Our target was a GLPGLI family protein from Sphingobacterium, with this sequence: MKKILLSFSFCIYALLCVAQNQYKITYKGTLLSSSLNARLEQEVNDPVFLQGYKDLIEGFEVQYALYVDVSKGRSILLEQKEIGLDGPPPFKHLFSFYDQAGNLYFEDLFRGKQFKVRDSPAVLQWDVKQEIMKVGNFNCRKAVLKNDPFNTVVWFCEDYPISFGPYIGAKLPGLAVLLENDYYVIKIDKITKEAFSKNIENQMNAAQKKTGISYAKYREQVAPLLKKMKTENIID

The starting binder was this nanobody, numbered sequentially along its chain: QLQLVESGGGLVQAGGSLRLSCTASGSPKIWGWFRQGPGKEREFVAVIDPGADSIYYVDSVKGRFTISRDNAKNTLYLQMNSLKSEDTAVYYCAAVDQSRPNKAYWGKGTRVTVSS

Predicted structure:
């Protein structure tokens, strides 16, 4: 009786300790960023056309779950659900894996073409600004990604000293709450402390073995496509 | 500057098909079809964005309507299959060029009547 009760209490304690260091953080990805909205309003001066187009693209949403292991210093972003478009979106983040020890891996869909990228997290160079803003219930600080053809900005919350976020929104002195650039938005939805399933652990371990092009090569390949989009089209 | 001319409207029985055409006198970028039903506001039906190779449809026409373009003929098409009485409307071709400020251009419309 005493040995069984002690072993059972120890198992419960171990589970509680693991749950305190593991998070599930949900995000919503959309296409109508504030900079895209401003460009559309400047470049399309017909309100019926403009509102109709916004209504169509605002119907698109991707729901993500970011699983964060604080003690192991790693995270994985998984798509949960997609709503809205019939056809490929202009941009979609399919998958990302980050560990602080030396792995940044992500998969993107860009105009129907898939990219697989692997590099060191050191390629993420943030310019942390003095600007603050409240995003929902989060007090956030601005960071700008250096040498980024998307012009990515992240608003991160220092009250959560979890240097993780969706996609490339990692390696900041707080949790990434809002990632926004010229083409898309990823915004926090919900934070839950919960222990990982075996399936999540297996996916993190598998991600460490995935291969891809360097981040520099990725930027080289996407930059001319982005430039072409800005000179020929007002949208994405 | 940019002129849009629709054709292909008419009377058709429910379950039937029509193909609308829109010929442009310039180089449209965002190019699509609106419709306006009796007593309703104009709504976007389908749009094609050549820069992103993206095609968007309003939910009520998905699987029944197909938008396409022929750049050599500078013509936009709307293939309408399995037509329903609620598809009765004036269909407008609309486009934005890349001039600054970007201006939306509208055709005069072509009437589609779906009889039961």
């Amino acid at each position: 009786m005493k040995k069984i009760l002690l072993s059972f209490s120890f198992c419960i304690y171990a589970l509680l300790c693991v749950a305190q260091n593991q998070y599930k953080i949900t995000y919503k990805g959309t296409l109508l960023s504030s900079s895209l909205n401003a460009r559309l309003e400047q470049e399309v001066n017909d309100p019926v056309f403009l509102q109709g187009y916004k209504d169509l693209i605002e119907g698109f949403e991707v729901q993500y779950a970011l699983y964060v292991d604080v003690s192991k210093g790693r995270s994985i972003l998984l798509e949960q659900k997609e709503i809205g478009l019939d056809g490929p979106p202009p941009f979609k983040h399919l998958f990302s894996f980050y560990d602080q020890a030396g792995n940044l891996y992500f998969e993107d869909l860009f105009r129907g073409k898939q990219f697989k990228v692997r590099d060191s997290p050191a390629v993420l160079q943030w310019d942390v600004k003095q600007e603050i803003m409240k995003v929902g219930n989060f007090n956030c600080r601005k960071a700008v990604l250096k040498n980024d053809p998307f012009n990515t900005v992240v608003w991160f919350c220092e009250d959560y000293p979890i240097s993780f976020g969706p996609y490339i929104g990692a390696k900041l002195p707080g949790l990434a709450v809002l990632l926004e650039n010229d083409y898309y938005v990823i915004k926090i939805d919900k934070i839950t402390k919960e222990a990982f399933s075996k399936n999540i652990e297996n996916q993190m371990n598998a991600a460490q073995k995935k291969t891809g092009i360097s981040y520099a090569k990725y930027r080289e390949q996407v930059a001319p496509l982005l430039k072409k989009m800005k000179t020929e089209n007002i949208i994405d | 500057q940019l002129q849009l001319v629709e054709s292909g409207g008419g009377l058709v029985q429910a379950g039937g098909s029509l193909r609308l055409s829109c010929t442009a006198s310039g180089s449209p970028k965002i190019w699509g079809w609106f419709r306006q039903g009796p007593g309703k506001e104009r709504e976007f039906v389908a749009v094609i964005d050549p820069g992103a190779d993206s095609i968007y449809y309003v939910d009520s026409v998905k699987g029944r309507f197909t938008i396409s373009r022929d750049n050599a003929k500078n013509t936009l098409y709307l293939q309408m299959n399995s037509l329903k009485s609620e598809d009765t409307a004036v269909y407008y071709c609309a486009a934005v060029d890349q001039s600054r400020p970007n201006k939306a251009y509208w055709g005069k419309g072509t009437r589609v009547t779906v009889s039961s």

Every structure and binding effect I describe was a computational prediction, and none was measured.

The first design swapped binder Ala52 to Leu. Relative to the start, this made the predicted interaction with the target stronger. Alanine had rested against target Pro90, and leucine kept that contact while also reaching target Leu36. The longer hydrophobic side chain probably filled the space better. But the pose shifted too, and binder Arg100 lost its salt bridge to target Glu43, so the effect was not purely local. This design became the running best.

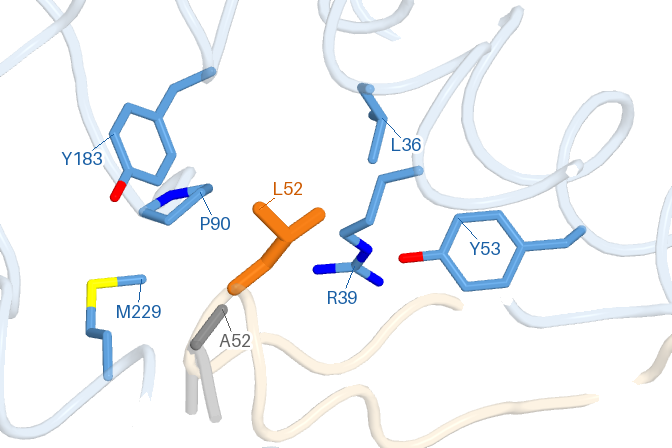
Binder Ala52 to Leu near target Leu36 and Pro90, with the old binder laid onto the new pose, the old side chain gray, the new one orange and target residues blue. Dashes in these pictures mark polar contacts in a single prediction; only those that persist from model to model count as bonds in the text.

Next came binder Asp53 to Pro, and if I had to sum up the prediction in a word, it'd be better. Aspartate had only grazed target Arg111, whereas proline sat against target Tyr183. Next door, binder Leu52 picked up target Tyr53. Proline offers a nonpolar ring and restricts the backbone, and either property may have helped seat this loop. Pro53 was carried forward with Leu52.

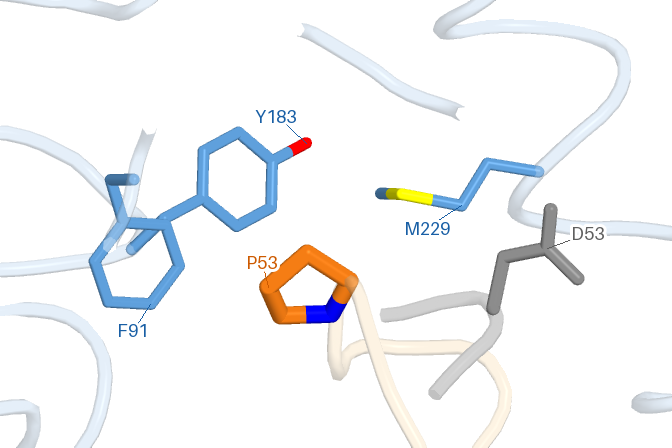
Binder Asp53 to Pro, overlaid on the new pose, with target Phe91, Tyr183 and Met229.

After the swap of binder Ile30 to Asn, the predicted affinity was far lower. Isoleucine had lain against Phe49 and Tyr53, aromatic residues on a target helix. The asparagine design could not be placed on the target with confidence, so I had no new contacts to compare. My inference was that a polar amide made a poor substitute for a hydrocarbon against those rings. Ile30 stayed.

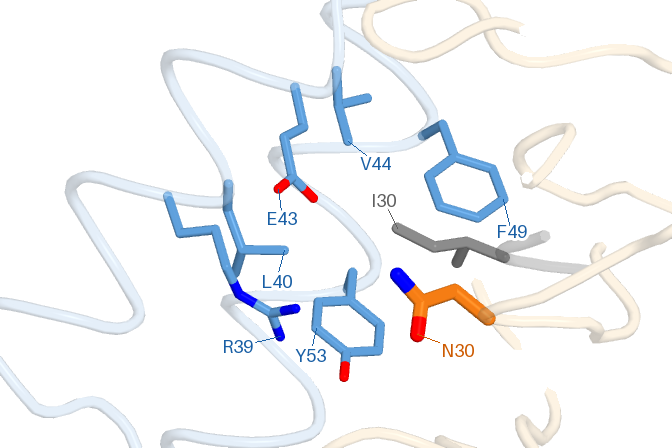
Binder Ile30 to Asn, with target Val44, Phe49 and Tyr53.

Relative to the running best, binder Asn102 to Gly made the modelled interaction neither appreciably stronger nor weaker. Asparagine had hydrogen-bonded to target Glu43 and Asn45, backbone to backbone, and glycine made the same bonds. Such bonds need no side chain, which probably explained why removing it mattered so little. The swap was not kept.

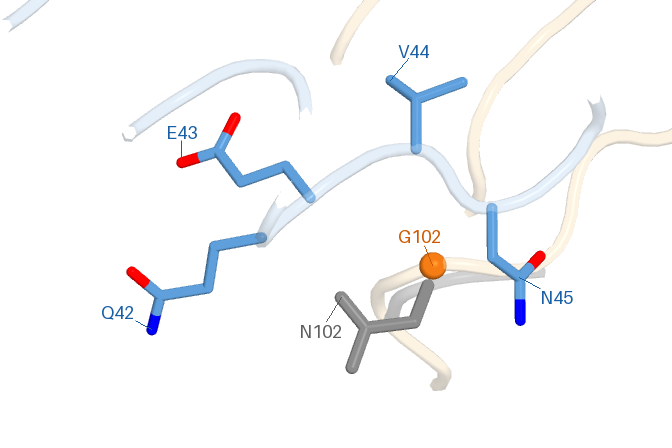
Binder Asn102 to Gly beside the target stretch from Gln42 to Asn45.

For binder Tyr56 to Val, my one-word summary of the prediction would be neutral. Tyrosine had touched target Leu31 and Pro88, while the smaller valine met target Leu56 instead. Binder Pro53 also gained contacts with target Leu31, Phe110 and Arg111. It looked like a roughly even trade of one set of contacts for another, and the running best kept its tyrosine.

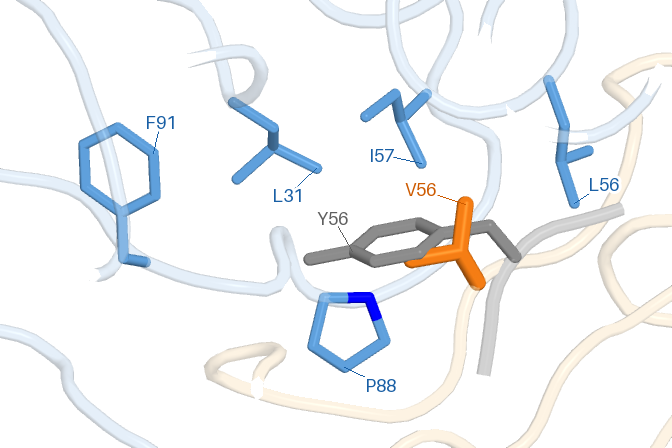
Binder Tyr56 to Val among target Leu31, Leu56 and Pro88.

After binder Pro50 to Phe, the computed affinity was higher. Proline had only brushed target Met229 and Lys230, but the phenyl ring settled against Ile234, near the end of the target chain. Binder Leu52 also gained contact with target Asp182 and a backbone hydrogen bond to target Tyr183, though it left target Tyr53. The gain plausibly came from both the new hydrophobic contact and the reseated loop. Phe50 joined Leu52 and Pro53 in the running best.

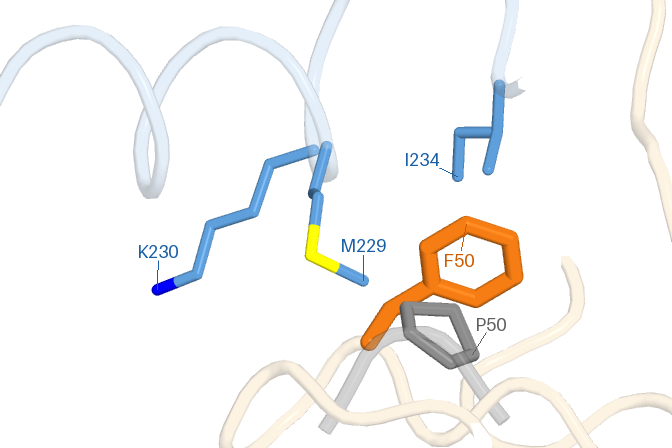
Binder Pro50 to Phe, with target Met229, Lys230 and Ile234.

Against that running best, binder Tyr56 to Leu made the predicted interaction weaker. In this background the tyrosine lay among target Leu31, Tyr53, Leu56, Ile57 and Pro90. Leucine reached only target Leu56 and Leu85, and binder Leu52 lost its hold on target Asp182 and Tyr183. Why had valine been tolerated earlier? Perhaps the tyrosine had less to lose then, before Phe50 arrived and the ring's contacts broadened. Tyr56 was retained.

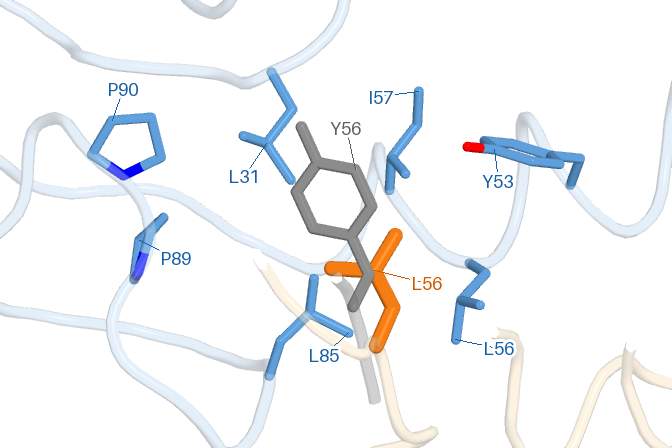
Binder Tyr56 to Leu among target Leu31, Leu56, Leu85 and Pro90.

Then came binder Pro53 to Asn, and the prediction was, in a word, worse. By now proline was nestled against target Leu226 and Met229, with a backbone hydrogen bond to target Tyr183. Asparagine lay against target Arg111 instead, and binder Leu52 lost its own bond to that tyrosine. With aspartate and asparagine both behind proline, I suspected that this position suited a rigid, nonpolar residue. Pro53 stayed.

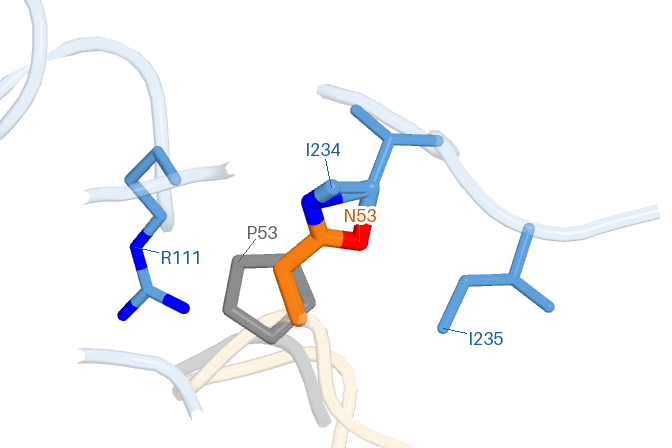
Binder Pro53 to Asn, overlaid on the new pose, with target Arg111, Ile234 and Ile235.

After binder Asn102 to Leu, the expected affinity was far lower. Asparagine had leaned on target Glu43 and bonded to the backbone of target Asn45. Leucine preserved these contacts and even added target Val44 and Ile234. However, the pose moved, binder Lys29 lost its salt bridge to target Glu43, and binder Ile48 left target Ile234. The hydrophobic side chain may have won its local contacts at the expense of the wider fit, and it was set aside.

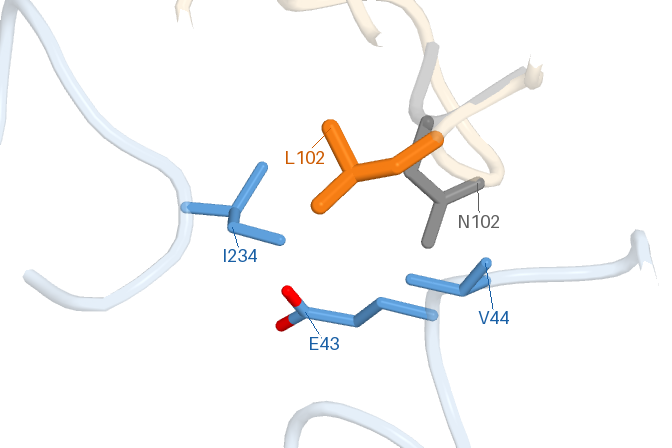
Binder Asn102 to Leu, overlaid on the new pose, with target Glu43, Val44 and Ile234.

Relative to the running best, binder Leu52 to Phe weakened the modelled interaction. The ring touched the same target residues as leucine, namely Leu36, Asp182 and Tyr183. Yet the backbone hydrogen bonds from binder positions 52 and 53 to that tyrosine disappeared, and binder Pro53 came away from target Leu226. I read this as a side chain too bulky to let the loop sit close. Leu52 remained.

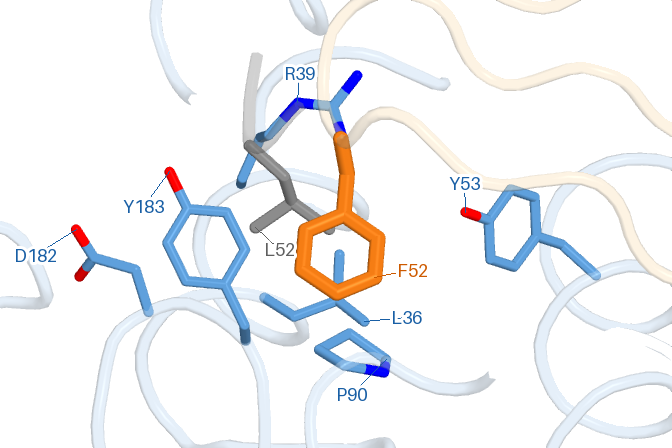
Binder Leu52 to Phe among target Leu36, Asp182 and Tyr183.

If I had to give the prediction for binder Phe50 to His a single word, it'd be worse. Histidine lay against target Asn233 in place of Ile234. Binder Ile48 lost that isoleucine as well, and binder Pro53 lost its bond to target Tyr183. A ring alone was apparently not enough, perhaps because histidine is smaller and more polar. The running best kept Phe50.

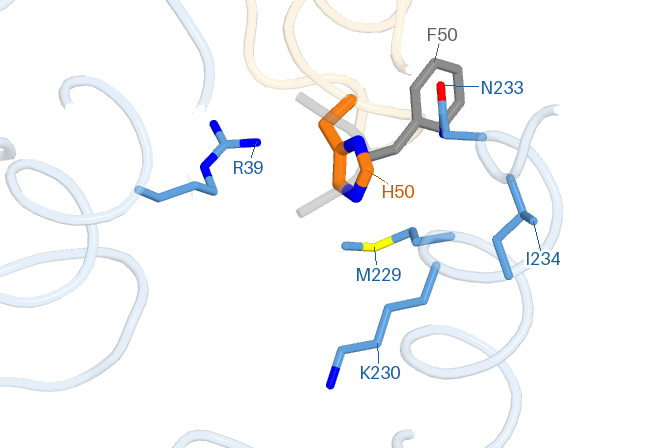
Binder Phe50 to His, with target Lys230, Asn233 and Ile234.

After binder Gly51 to Lys, the predicted affinity was about the same. Glycine had scarcely reached target Arg39 and Lys230, while lysine formed a salt bridge with target Glu43. Elsewhere, binder Tyr57 stopped leaning on target Asp236. A salt bridge often does little more than repay the cost of shedding water and ordering a flexible side chain, and that may have happened here. Gly51 stayed.

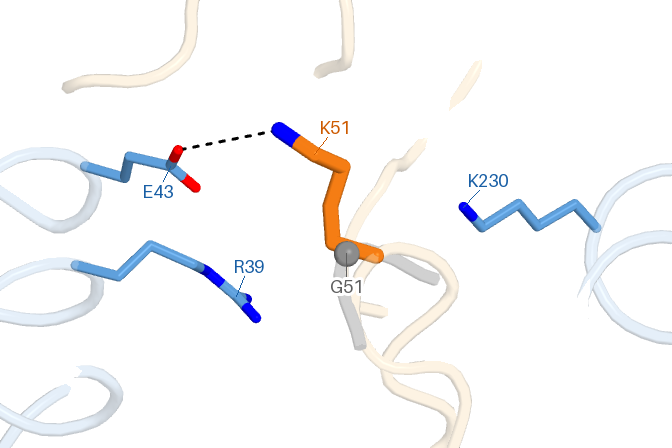
Binder Gly51 to Lys near target Arg39, Glu43 and Lys230.

Compared with the running best, binder Leu52 to Asp made the computed interaction far weaker. Aspartate still touched target Tyr183, but gave up the backbone hydrogen bond to it, along with target Leu36 and Asp182. Binder Pro53 and Ile55 lost contacts too. A negative charge was probably unwelcome at a site bordered by a leucine and another aspartate, and the swap was dropped.

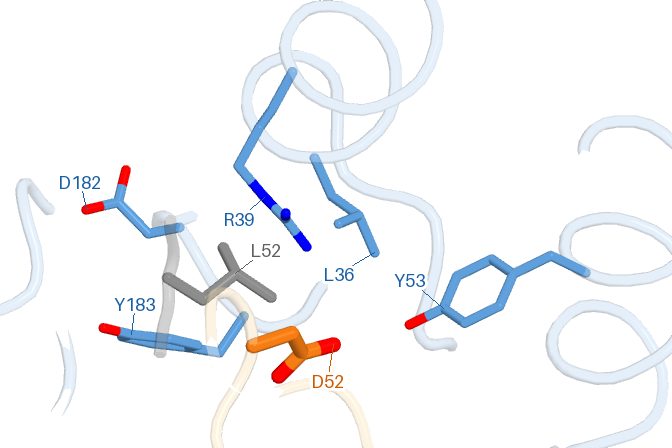
Binder Leu52 to Asp among target Leu36, Asp182 and Tyr183.

For binder Asn102 to Ile, summing up the prediction took two words: much worse. Like leucine, isoleucine made backbone bonds to target Glu43 and Asn45 and added contacts with target Val44 and Ile234. Again the pose shifted, and binder Lys29 lost its salt bridge. Since glycine had been tolerated, the likely trouble was the added hydrophobic bulk more than the missing amide. Asn102 was retained.

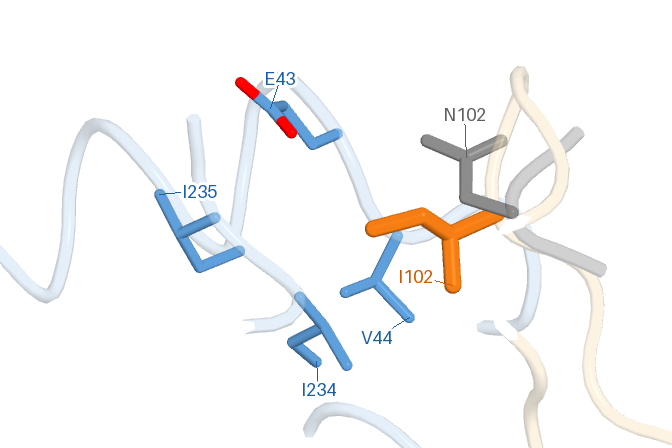
Binder Asn102 to Ile, overlaid on the new pose, with target Glu43, Val44 and Ile234.

After binder Tyr56 to Lys, the modelled affinity was lower. Lysine kept target Leu56 and Ile57 but no longer reached target Leu31, Tyr53 or Pro90. Its neighbor, binder Tyr57, lost a hydrogen bond to target Asp236. A slender, charged chain presumably covered this nonpolar patch less well than a broad ring, and the tyrosine stayed.

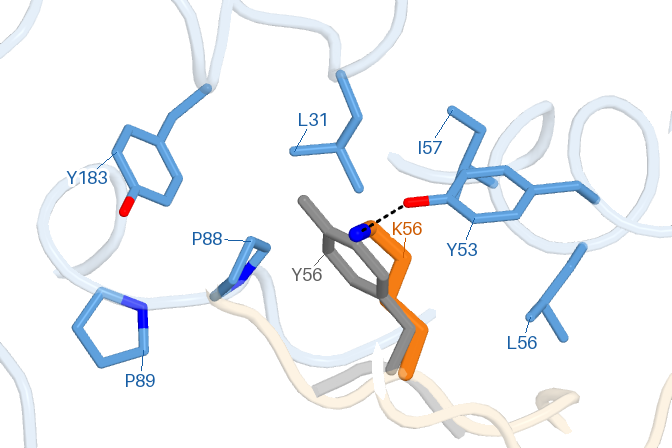
Binder Tyr56 to Lys among target Leu31, Tyr53, Leu56 and Ile57.

Relative to the running best, binder Phe50 to Arg made the predicted interaction weaker. Where phenylalanine had rested on target Ile234, arginine merely skimmed target Lys230. Binder Pro53 also lost its bond to target Tyr183 and its contact with target Leu226. As with proline and histidine here, missing Ile234 seemed the likeliest cost. The swap was not kept.

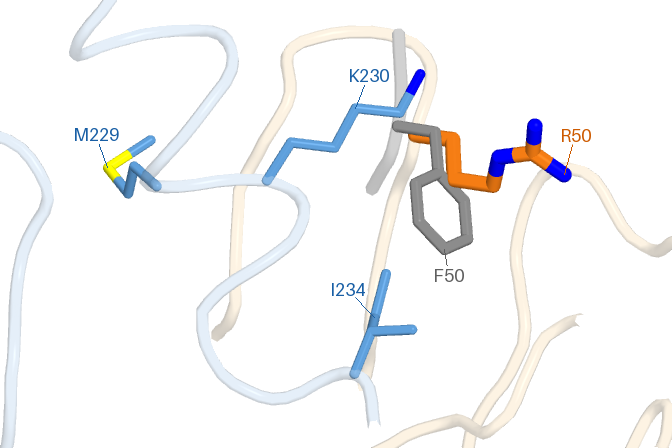
Binder Phe50 to Arg, with target Met229, Lys230 and Ile234.

The best design overall therefore combined Pro50 to Phe, Ala52 to Leu and Asp53 to Pro. It was predicted to bind far better than the start, although confidence in its modelled interface was only moderate.

Its sequence was: QLQLVESGGGLVQAGGSLRLSCTASGSPKIWGWFRQGPGKEREFVAVIDFGLPSIYYVDSVKGRFTISRDNAKNTLYLQMNSLKSEDTAVYYCAAVDQSRPNKAYWGKGTRVTVSS

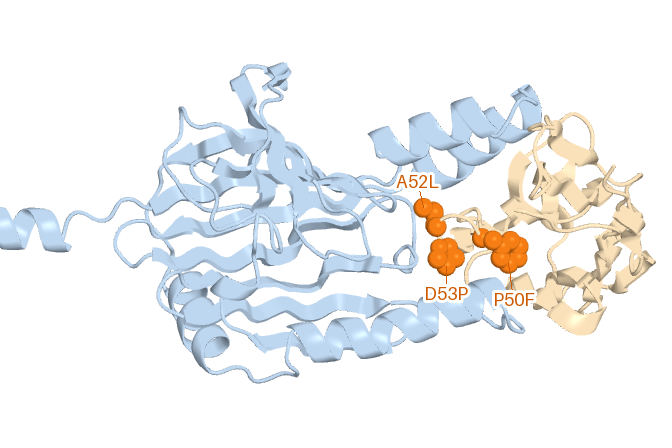
The whole final complex, with the target pale blue, the binder pale orange and the side chains that differ from the start as orange spheres.

So what did this target want from a binder? The predictions favored hydrophobic cover for the target helix bearing Phe49, Tyr53 and Leu56. Binder Ile30 supplied part of it, and asparagine there was very costly. Binder Phe34, Phe44, Val96 and Trp106 also lined that helix, while binder Lys29 and Asp49 formed salt bridges to target Glu43 and Arg39 respectively, though none of these was varied.

In the binder loop, the predictions favored phenylalanine at 50 against target Ile234, a medium-sized hydrophobic leucine at 52 by target Leu36, and proline at 53, with the backbone bonded to target Tyr183. Once that loop was in place, they preferred a broad tyrosine ring to leucine or lysine at binder position 56. Binder position 102 appeared to work through its backbone, accepting asparagine or glycine.

The things to avoid in the binder, by these predictions, were polar or charged replacements at 30, 50, 52 and 53, an oversized ring at 52, and branched hydrophobic side chains at 102. An extra salt bridge from 51 brought no clear gain, and new local contacts had to be weighed against what the rest of the interface lost.